# Fitting a helical minibinder to an Aha1-like domain

How does a helical binder grip a site where glycines, prolines and exposed backbone lie among charged side chains? That is the problem posed by this target, an Activator of Hsp90 ATPase homologue 1/2-like C-terminal domain-containing protein from Actinomycetota. All structures and binding effects here are computed, not measured.

Target sequence: MAEFTDSIDIAAPPEAVFAYLTTNEGMTAWMGEFADLDPRRGGRFAVDIAGHPVRGEFLDVDPHSRVVVSWGFAGSDDLPAGASTVEFRLTPTSAGTRVDLRHSDLPEVSVPGHAEGWSHFLSRLVIAGTGADAGPDTWVPLPDRPH

Starting 69-residue binder: SDEYIRARIDYFFRLFKRNPDNLEVQKKVYEAAKLVAEIYAPEIERNPKLLKEVEEKLEEMKKVLEANQ

Predicted structure:
């Protein structure tokens, strides 16, 4: 099992950024075609991202400071629904918010695709988190080869 | 699962259709969809309805790309 980490800075206060992780419209502004989110411990986490049906649940929700979800692809053998963990930590800064991402419990075969995907989507969150339009998403992810 | 495979193929088909004036995106999408079909070929072949869906979508994308060359 492997882990991916990254950090970004967003020119908006933590309460504004938090909404992009916990609301349907907020999530799809930077990541996904569809989201169905119930942001409370045990609540549903469902986002359709680049054709992957990402499914899991909220494991922890600390308002404006931390979101933890389980994460996997419904119907996938390599990364089943809920099989990995994504943590967002939000820290206030003088210019806005620092977001620290940790995606743990990834199968090694899933790391390259998730690293590329997170790099892409976090760049969109930097824009969308300020309330600006990140624009149409035309990124074409290559499928992970299972073996 | 068949539903996972269908979701992947349908996403690429939607992205292809949403970008009618972007040949570079369309070519990348078609290649990605072909790779998904290759990776999951045994599962697709065991489901005749899914096989037909996948083949029809790939053929449609192929024909559009050939017409635009």
């Amino acid at each position: 099992m492997a882990e991916f980490t990254d950090s970004i800075d967003i020119a908006a206060p933590p309460e504004a950024v938090f909404a992009y992780l916990t609301t349907n419209e907020g999530m799809t502004a930077w990541m996904g075609e569809f989201a169905d989110l119930d942001p409370r411990r045990g609540g549903r986490f469902a986002v359709d991202i680049a054709g992957h049906p990402v499914r899991g649940e909220f494991l922890d929700v600390d308002p404006h400071s931390r979101v933890v979800v389980s994460w996997g692809f419904a119907g996938s053998d390599d990364l089943p629904a809920g099989a990995s963990t994504v943590e967002f930590r939000l820290t206030p800064t003088s210019a806005g918010t620092r977001v620290d991402l940790r995606h743990s419990d990834l199968p090694e075969v899933s790391v390259p695709g998730h690293a590329e995907g997170w790099s892409h989507f976090l760049s969109r969150l930097v824009i969308a988190g300020t309330g600006a339009d990140a624009g149409p998403d035309t990124w074409v992810p290559l499928p992970d080869r299972p073996h | 699962s068949d539903e996972y495979i269908r979701a992947r193929i349908d996403y690429f088909f939607r992205l292809f259709k949403r970008n009618p004036d972007n040949l570079e995106v369309q070519k990348k999408v078609y290649e990605a969809a072909k790779l998904v079909a290759e990776i999951y070929a045994p599962e697709i072949e065991r489901n005749p309805k899914l096989l037909k869906e996948v083949e029809e979508k790939l053929e449609e994308m192929k024909k559009v790309l050939e017409a635009n060359q």

On binder helix 1, Tyr4, Arg8 and Tyr11 cover the target's Ala50 to Pro53 stretch, while Arg14 and Arg18 form salt bridges with target Glu33. Helix 2 follows the target's C-terminal loop from Val140 to Pro146.

## Along the C-terminal prolines

Round 1 tries Leu35Glu, and with this mutation the binder is predicted to bind less strongly. Both side chains rest against target Pro143, but binder Tyr4 loses contact with target Ser76. A carboxylate is probably a poorer neighbour than leucine for a nonpolar proline ring. Leu35 stays.

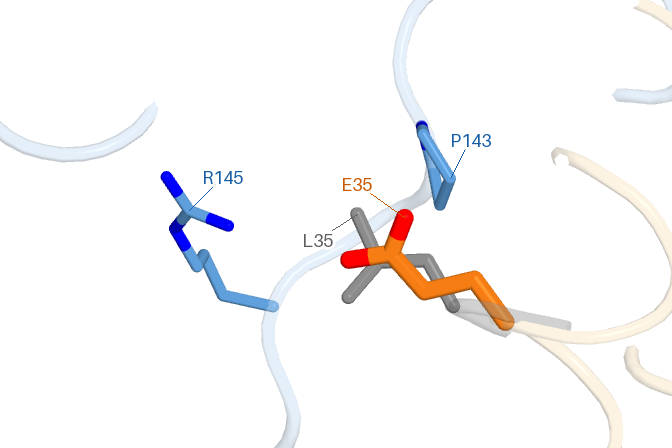
Leu35Glu beside target Pro143 and Arg145, with the old side chain gray, the new one orange and target residues blue. These views use one predicted model apiece and draw its polar contacts as dashes; the text goes by what most predictions agree on, which may be fewer bonds.

Round 2 brings Tyr11Phe: a better binder than the starting design, by prediction. The ring keeps its contacts with target Glu33, Ala50 and Gly51 and adds Pro141. Shedding the hydroxyl may let it settle against the proline without burying a polar group. This becomes the working design.

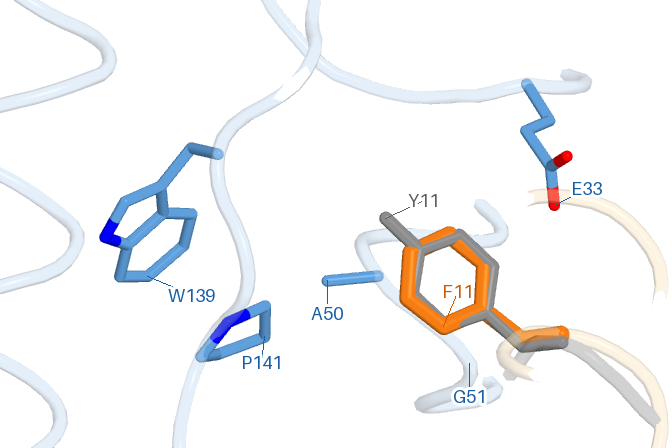
Tyr11Phe among target Glu33, Ala50, Gly51, Trp139 and Pro141.

## Helix 1 over target Gly51

In round 3, Ala7Ile is predicted to strongly disfavor binding. Alanine only grazes target Gly51, and with isoleucine the complex cannot be modelled reliably. There may be too little room for a branched side chain so near the target backbone. Ala7 stays.

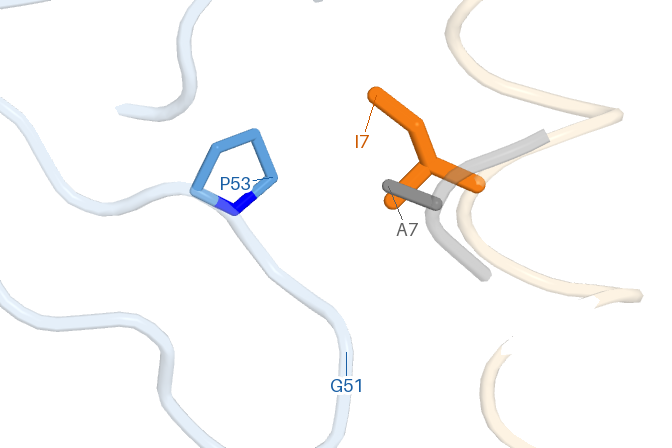
Ala7Ile near target Gly51 and Pro53.

If Arg8Ile goes in, as in round 4, the target is expected to find the binder a much looser partner. Arginine lies against target Gly51 and His52, whereas the variant has no dependable placement. Isoleucine lacks both arginine's reach and its polar tip, and either could matter. The mutation is dropped.

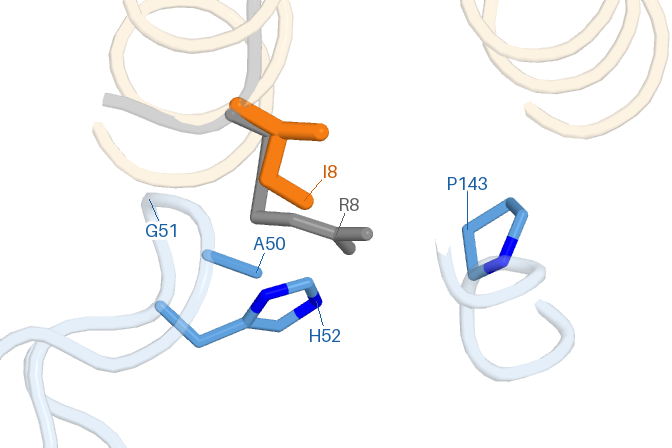
Arg8Ile with target Ala50, Gly51, His52 and Pro143.

## Between the target's Gly51 turn and its C-terminal loop

Carrying Val25Asn in round 5, the binder is computed to hold the target less tightly. Valine skims target Thr138 and Val140. Asparagine hydrogen-bonds to the Thr138 backbone, and binder Leu15 gains contact with Val140. The new bond may not repay the cost of stripping water from the amide, and Val25 stays.

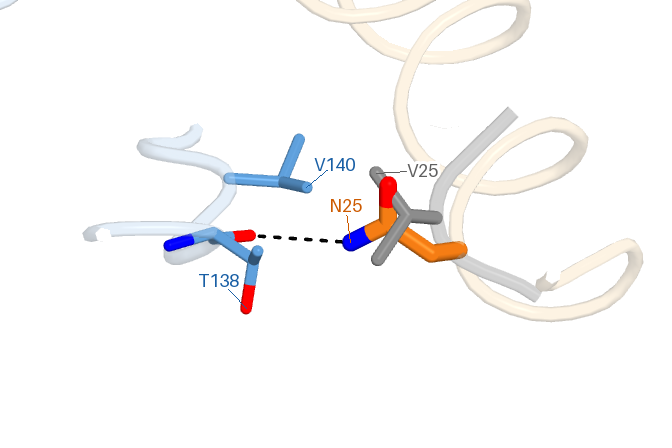
Val25Asn near target Thr138 and Val140.

Round 6 pairs Arg8Tyr with Leu35Lys: a far poorer binder than the working design, according to the prediction. The original residues meet target Gly51 and His52, and Pro143, respectively. The variant gives no trustworthy complex and is set aside, with neither mutation separately to blame.

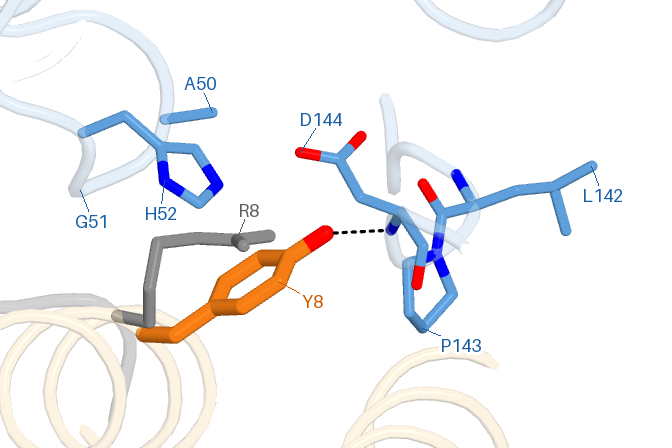
Arg8Tyr with target Ala50 to His52 and Leu142 to Asp144.

In round 7, Leu15His has a roughly neutral influence on predicted binding. Leucine only brushes target Asp137 to Val140, while histidine leans on Thr138 and hydrogen-bonds to the Trp139 backbone. These gains may just offset the cost of partly burying a polar ring. The working design keeps leucine.

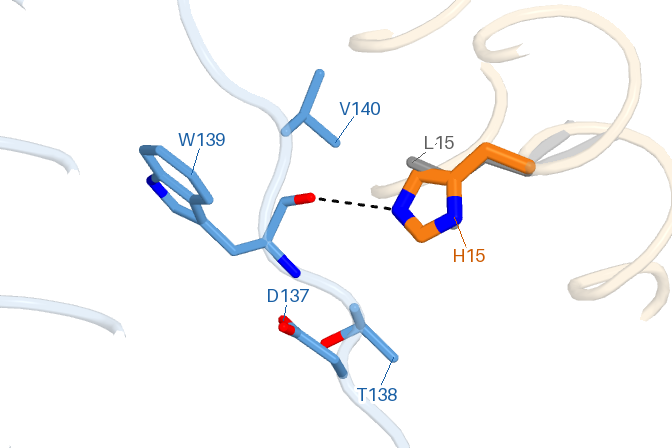
Leu15His beside target Asp137, Thr138, Trp139 and Val140.

Put Phe12Met into the binder for round 8, and the target is predicted to find it a looser partner. Phenylalanine sits against target Pro141, which methionine hardly reaches. Aromatic faces pair well with proline rings, and a flexible thioether seems a weak substitute. Phe12 stays.

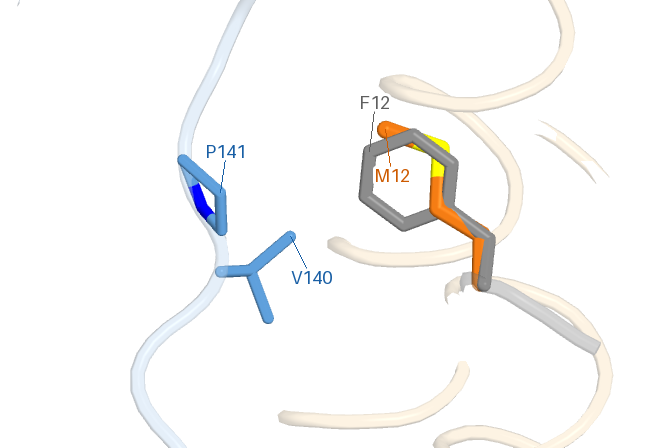
Phe12Met near target Val140 and Pro141.

With Arg8Phe and Glu38Asp in round 9, the binder is expected to bind far less strongly. The mutations alter the side chain lying on target Gly51 and His52 and shorten the one paired with target Arg145. No reliable structure emerges to show what becomes of either contact, and both mutations are discarded.

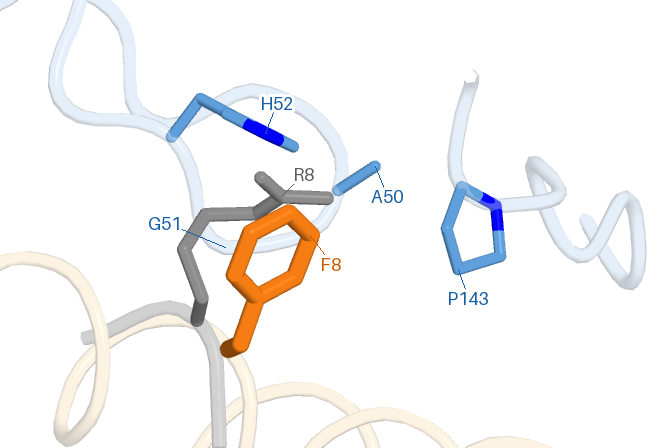
Arg8Phe with target Ala50, Gly51, His52 and Pro143.

Round 10 combines Arg8Ala and Phe12Leu: computed to be a much poorer binder than the working design. Alanine removes most of the side chain that meets target Gly51 and His52, and leucine replaces the aromatic face on Pro141. Either could contribute, but the variant's placement is uncertain. Neither is kept.

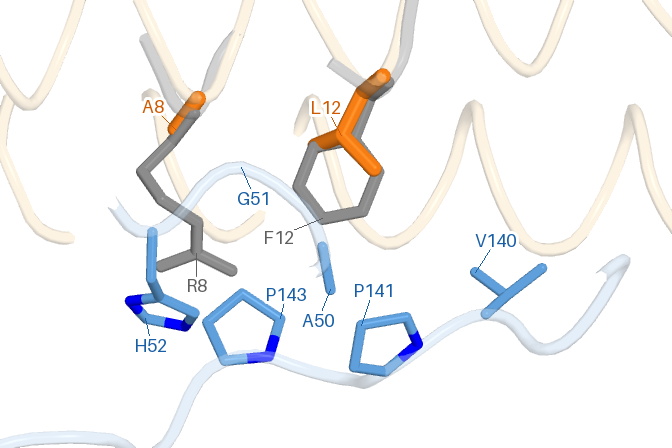
Arg8Ala and Phe12Leu laid onto the earlier design's pose, near target Ala50 to His52, Val140, Pro141 and Pro143.

In round 11, Val25Met disfavors binding in the model. Methionine makes fuller contact with target Thr138 and Val140 than valine does, so the contacts do not explain the loss. Valine stays, having outperformed both a polar replacement and a longer nonpolar one.

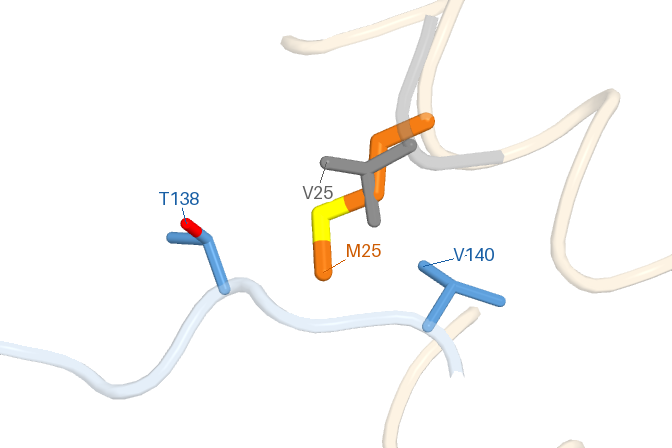
Val25Met beside target Thr138 and Val140.

If Phe11Lys is introduced, as in round 12, the predicted result is a far looser partner for the target. Phenylalanine spans target Glu33, Ala50, Gly51 and Pro141, while the lysine variant cannot be placed with confidence. Although Glu33 offers an opposite charge, this spot apparently needs a broad ring more. Phe11 stays.

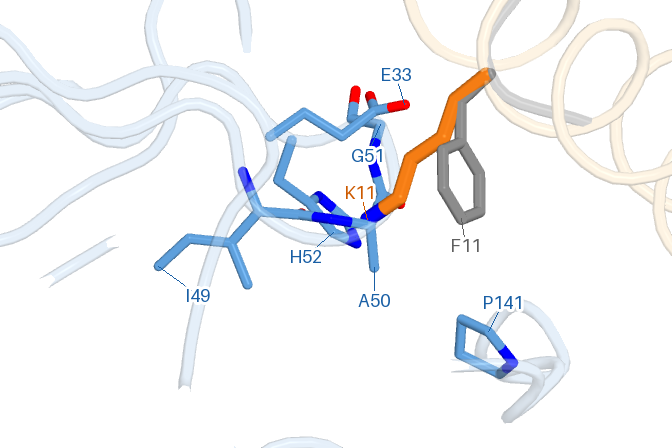
Phe11Lys laid onto the earlier design's pose, among target Glu33, Ile49 to His52 and Pro141.

## The binder's N-terminus and the patch around target Val140

Bearing Ser1Met and Ala32Val in round 13, the binder is predicted to bind more strongly. Serine contacts target Gly75, including through a backbone hydrogen bond, whereas methionine lies along Ser76 and Asp77. Alanine scarcely reaches target Val140 to Pro143, whereas valine nestles against Val140 and Pro143. Binder Leu15 also gains contact with target Val140, and binder Ile39 with target His147. Better nonpolar coverage is a plausible reason, though the credit cannot be divided. Both mutations join the working design.

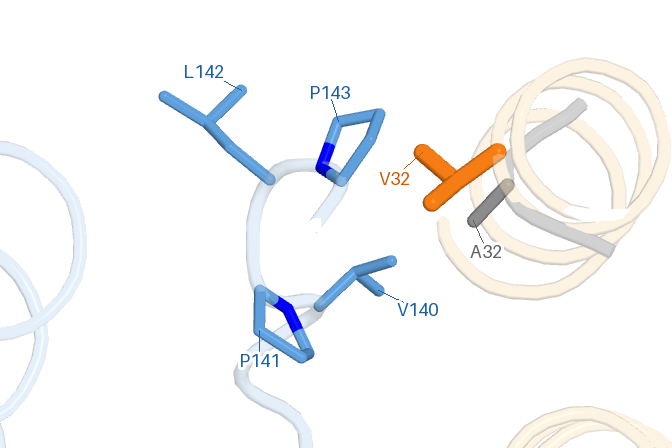
Ala32Val beside target Val140, Pro141, Leu142 and Pro143.

Round 14 tests Leu15Lys: predicted to be a far poorer binder than the working design. Leucine touches target Val140. Lysine keeps that contact, adds Thr138 and hydrogen-bonds to the backbones of Asp137 and Trp139. However, binder Arg14 and Arg18 lose their salt bridges to target Glu33, and binder Arg8 leaves target Gly51. The local gains seem to cost more valuable contacts, and Leu15 stays.

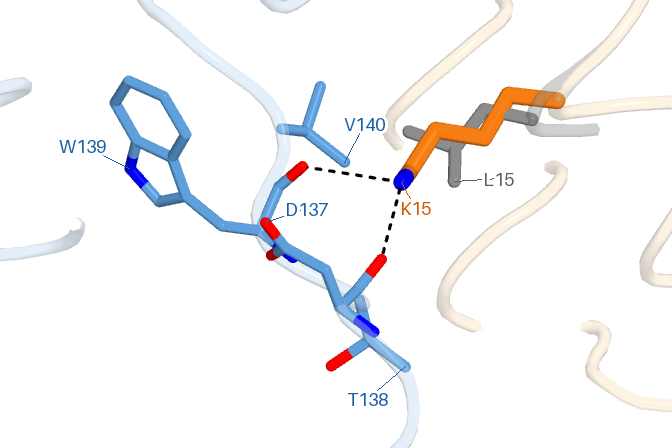
Leu15Lys with target Asp137, Thr138, Trp139 and Val140.

## Helix 1 and the target's exposed backbone

In round 15, Arg8Leu is computed to heavily disfavor binding. In the working design, arginine hydrogen-bonds to the target's Ala50 backbone, rests on Gly51 and His52, and forms a salt bridge with Asp144. Leucine holds no lasting contact. The binder shifts, its Phe11 and Phe12 leave target Pro141, and its Arg14 parts from target Glu33. This suggests that Arg8, which stays, helps position the whole helix.

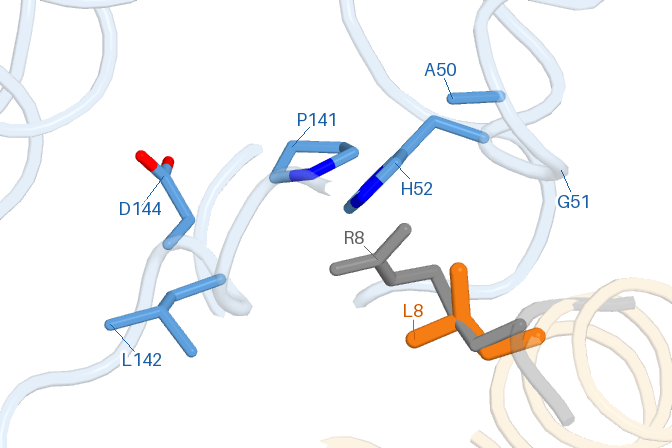
Arg8Leu with target Ala50 to His52, Pro141, Leu142 and Asp144.

Build in Ala7Ser for round 16, and the target is expected to find the binder a tighter partner. Where alanine merely grazes target Gly51, serine hydrogen-bonds to its backbone, although binder Leu15 loosens its contact with target Val140. Unlike isoleucine, serine is presumably small enough to fit while giving that backbone a polar partner. It enters the working design.

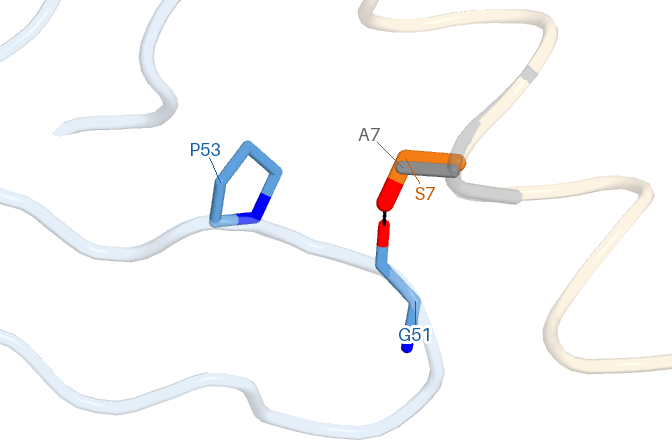
Ala7Ser near target Gly51 and Pro53.

With Leu15Lys in round 17, now alongside Ser7, the binder is again predicted to bind much less strongly. Lysine replaces leucine's glancing contacts with packing against target Thr138 and Val140 and hydrogen bonds to the Asp137 and Trp139 backbones. Once more, binder Arg14 and Arg18 lose target Glu33. Since histidine is tolerated here, lysine's reach or its positive charge near those arginines may be responsible. Leucine stays.

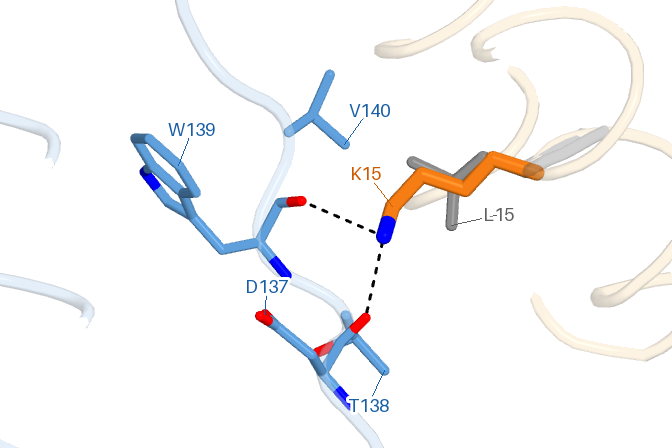
Leu15Lys beside target Asp137, Thr138, Trp139 and Val140.

## The whole interface

The best design carries Ser1Met, Ala7Ser, Tyr11Phe and Ala32Val. It is predicted to bind far better than the starting design, and its interface is modelled with confidence.

Final sequence: MDEYIRSRIDFFFRLFKRNPDNLEVQKKVYEVAKLVAEIYAPEIERNPKLLKEVEEKLEEMKKVLEANQ

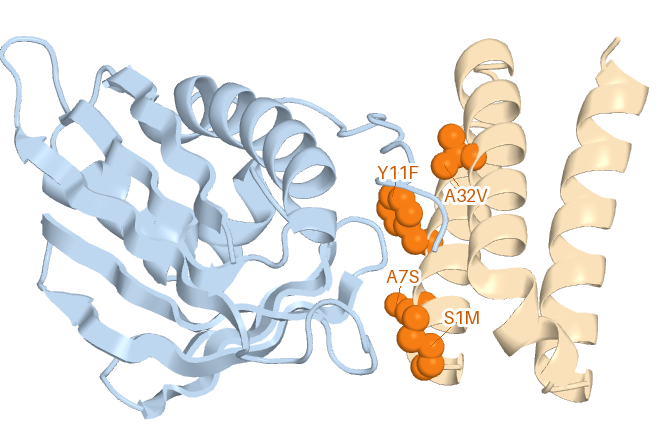
The final complex, with the target pale blue, the binder pale orange and side chains that differ from the start as orange spheres.

On binder helix 1, the predictions favor a small hydrogen-bonding serine at position 7 and arginine at 8, both engaging the target backbone at Ala50 and Gly51. They favor phenylalanines at 11 and 12 against target Pro141, and intact salt bridges from Arg14 and Arg18 to target Glu33. Binder Tyr4, never mutated, hydrogen-bonds to target His52 and covers Pro53 and Phe73.

On helix 2, they favor nonpolar side chains along target Val140 and Pro143, including Val25, Leu35 and Val32, the last tested only together with Met1. They argue against bulk at binder position 7, nonpolar replacements for Arg8, lysine at 11 or 15, and glutamate at 35. Extra contacts around target Thr138 bring no predicted benefit, least of all when the Glu33 salt bridges are lost in exchange.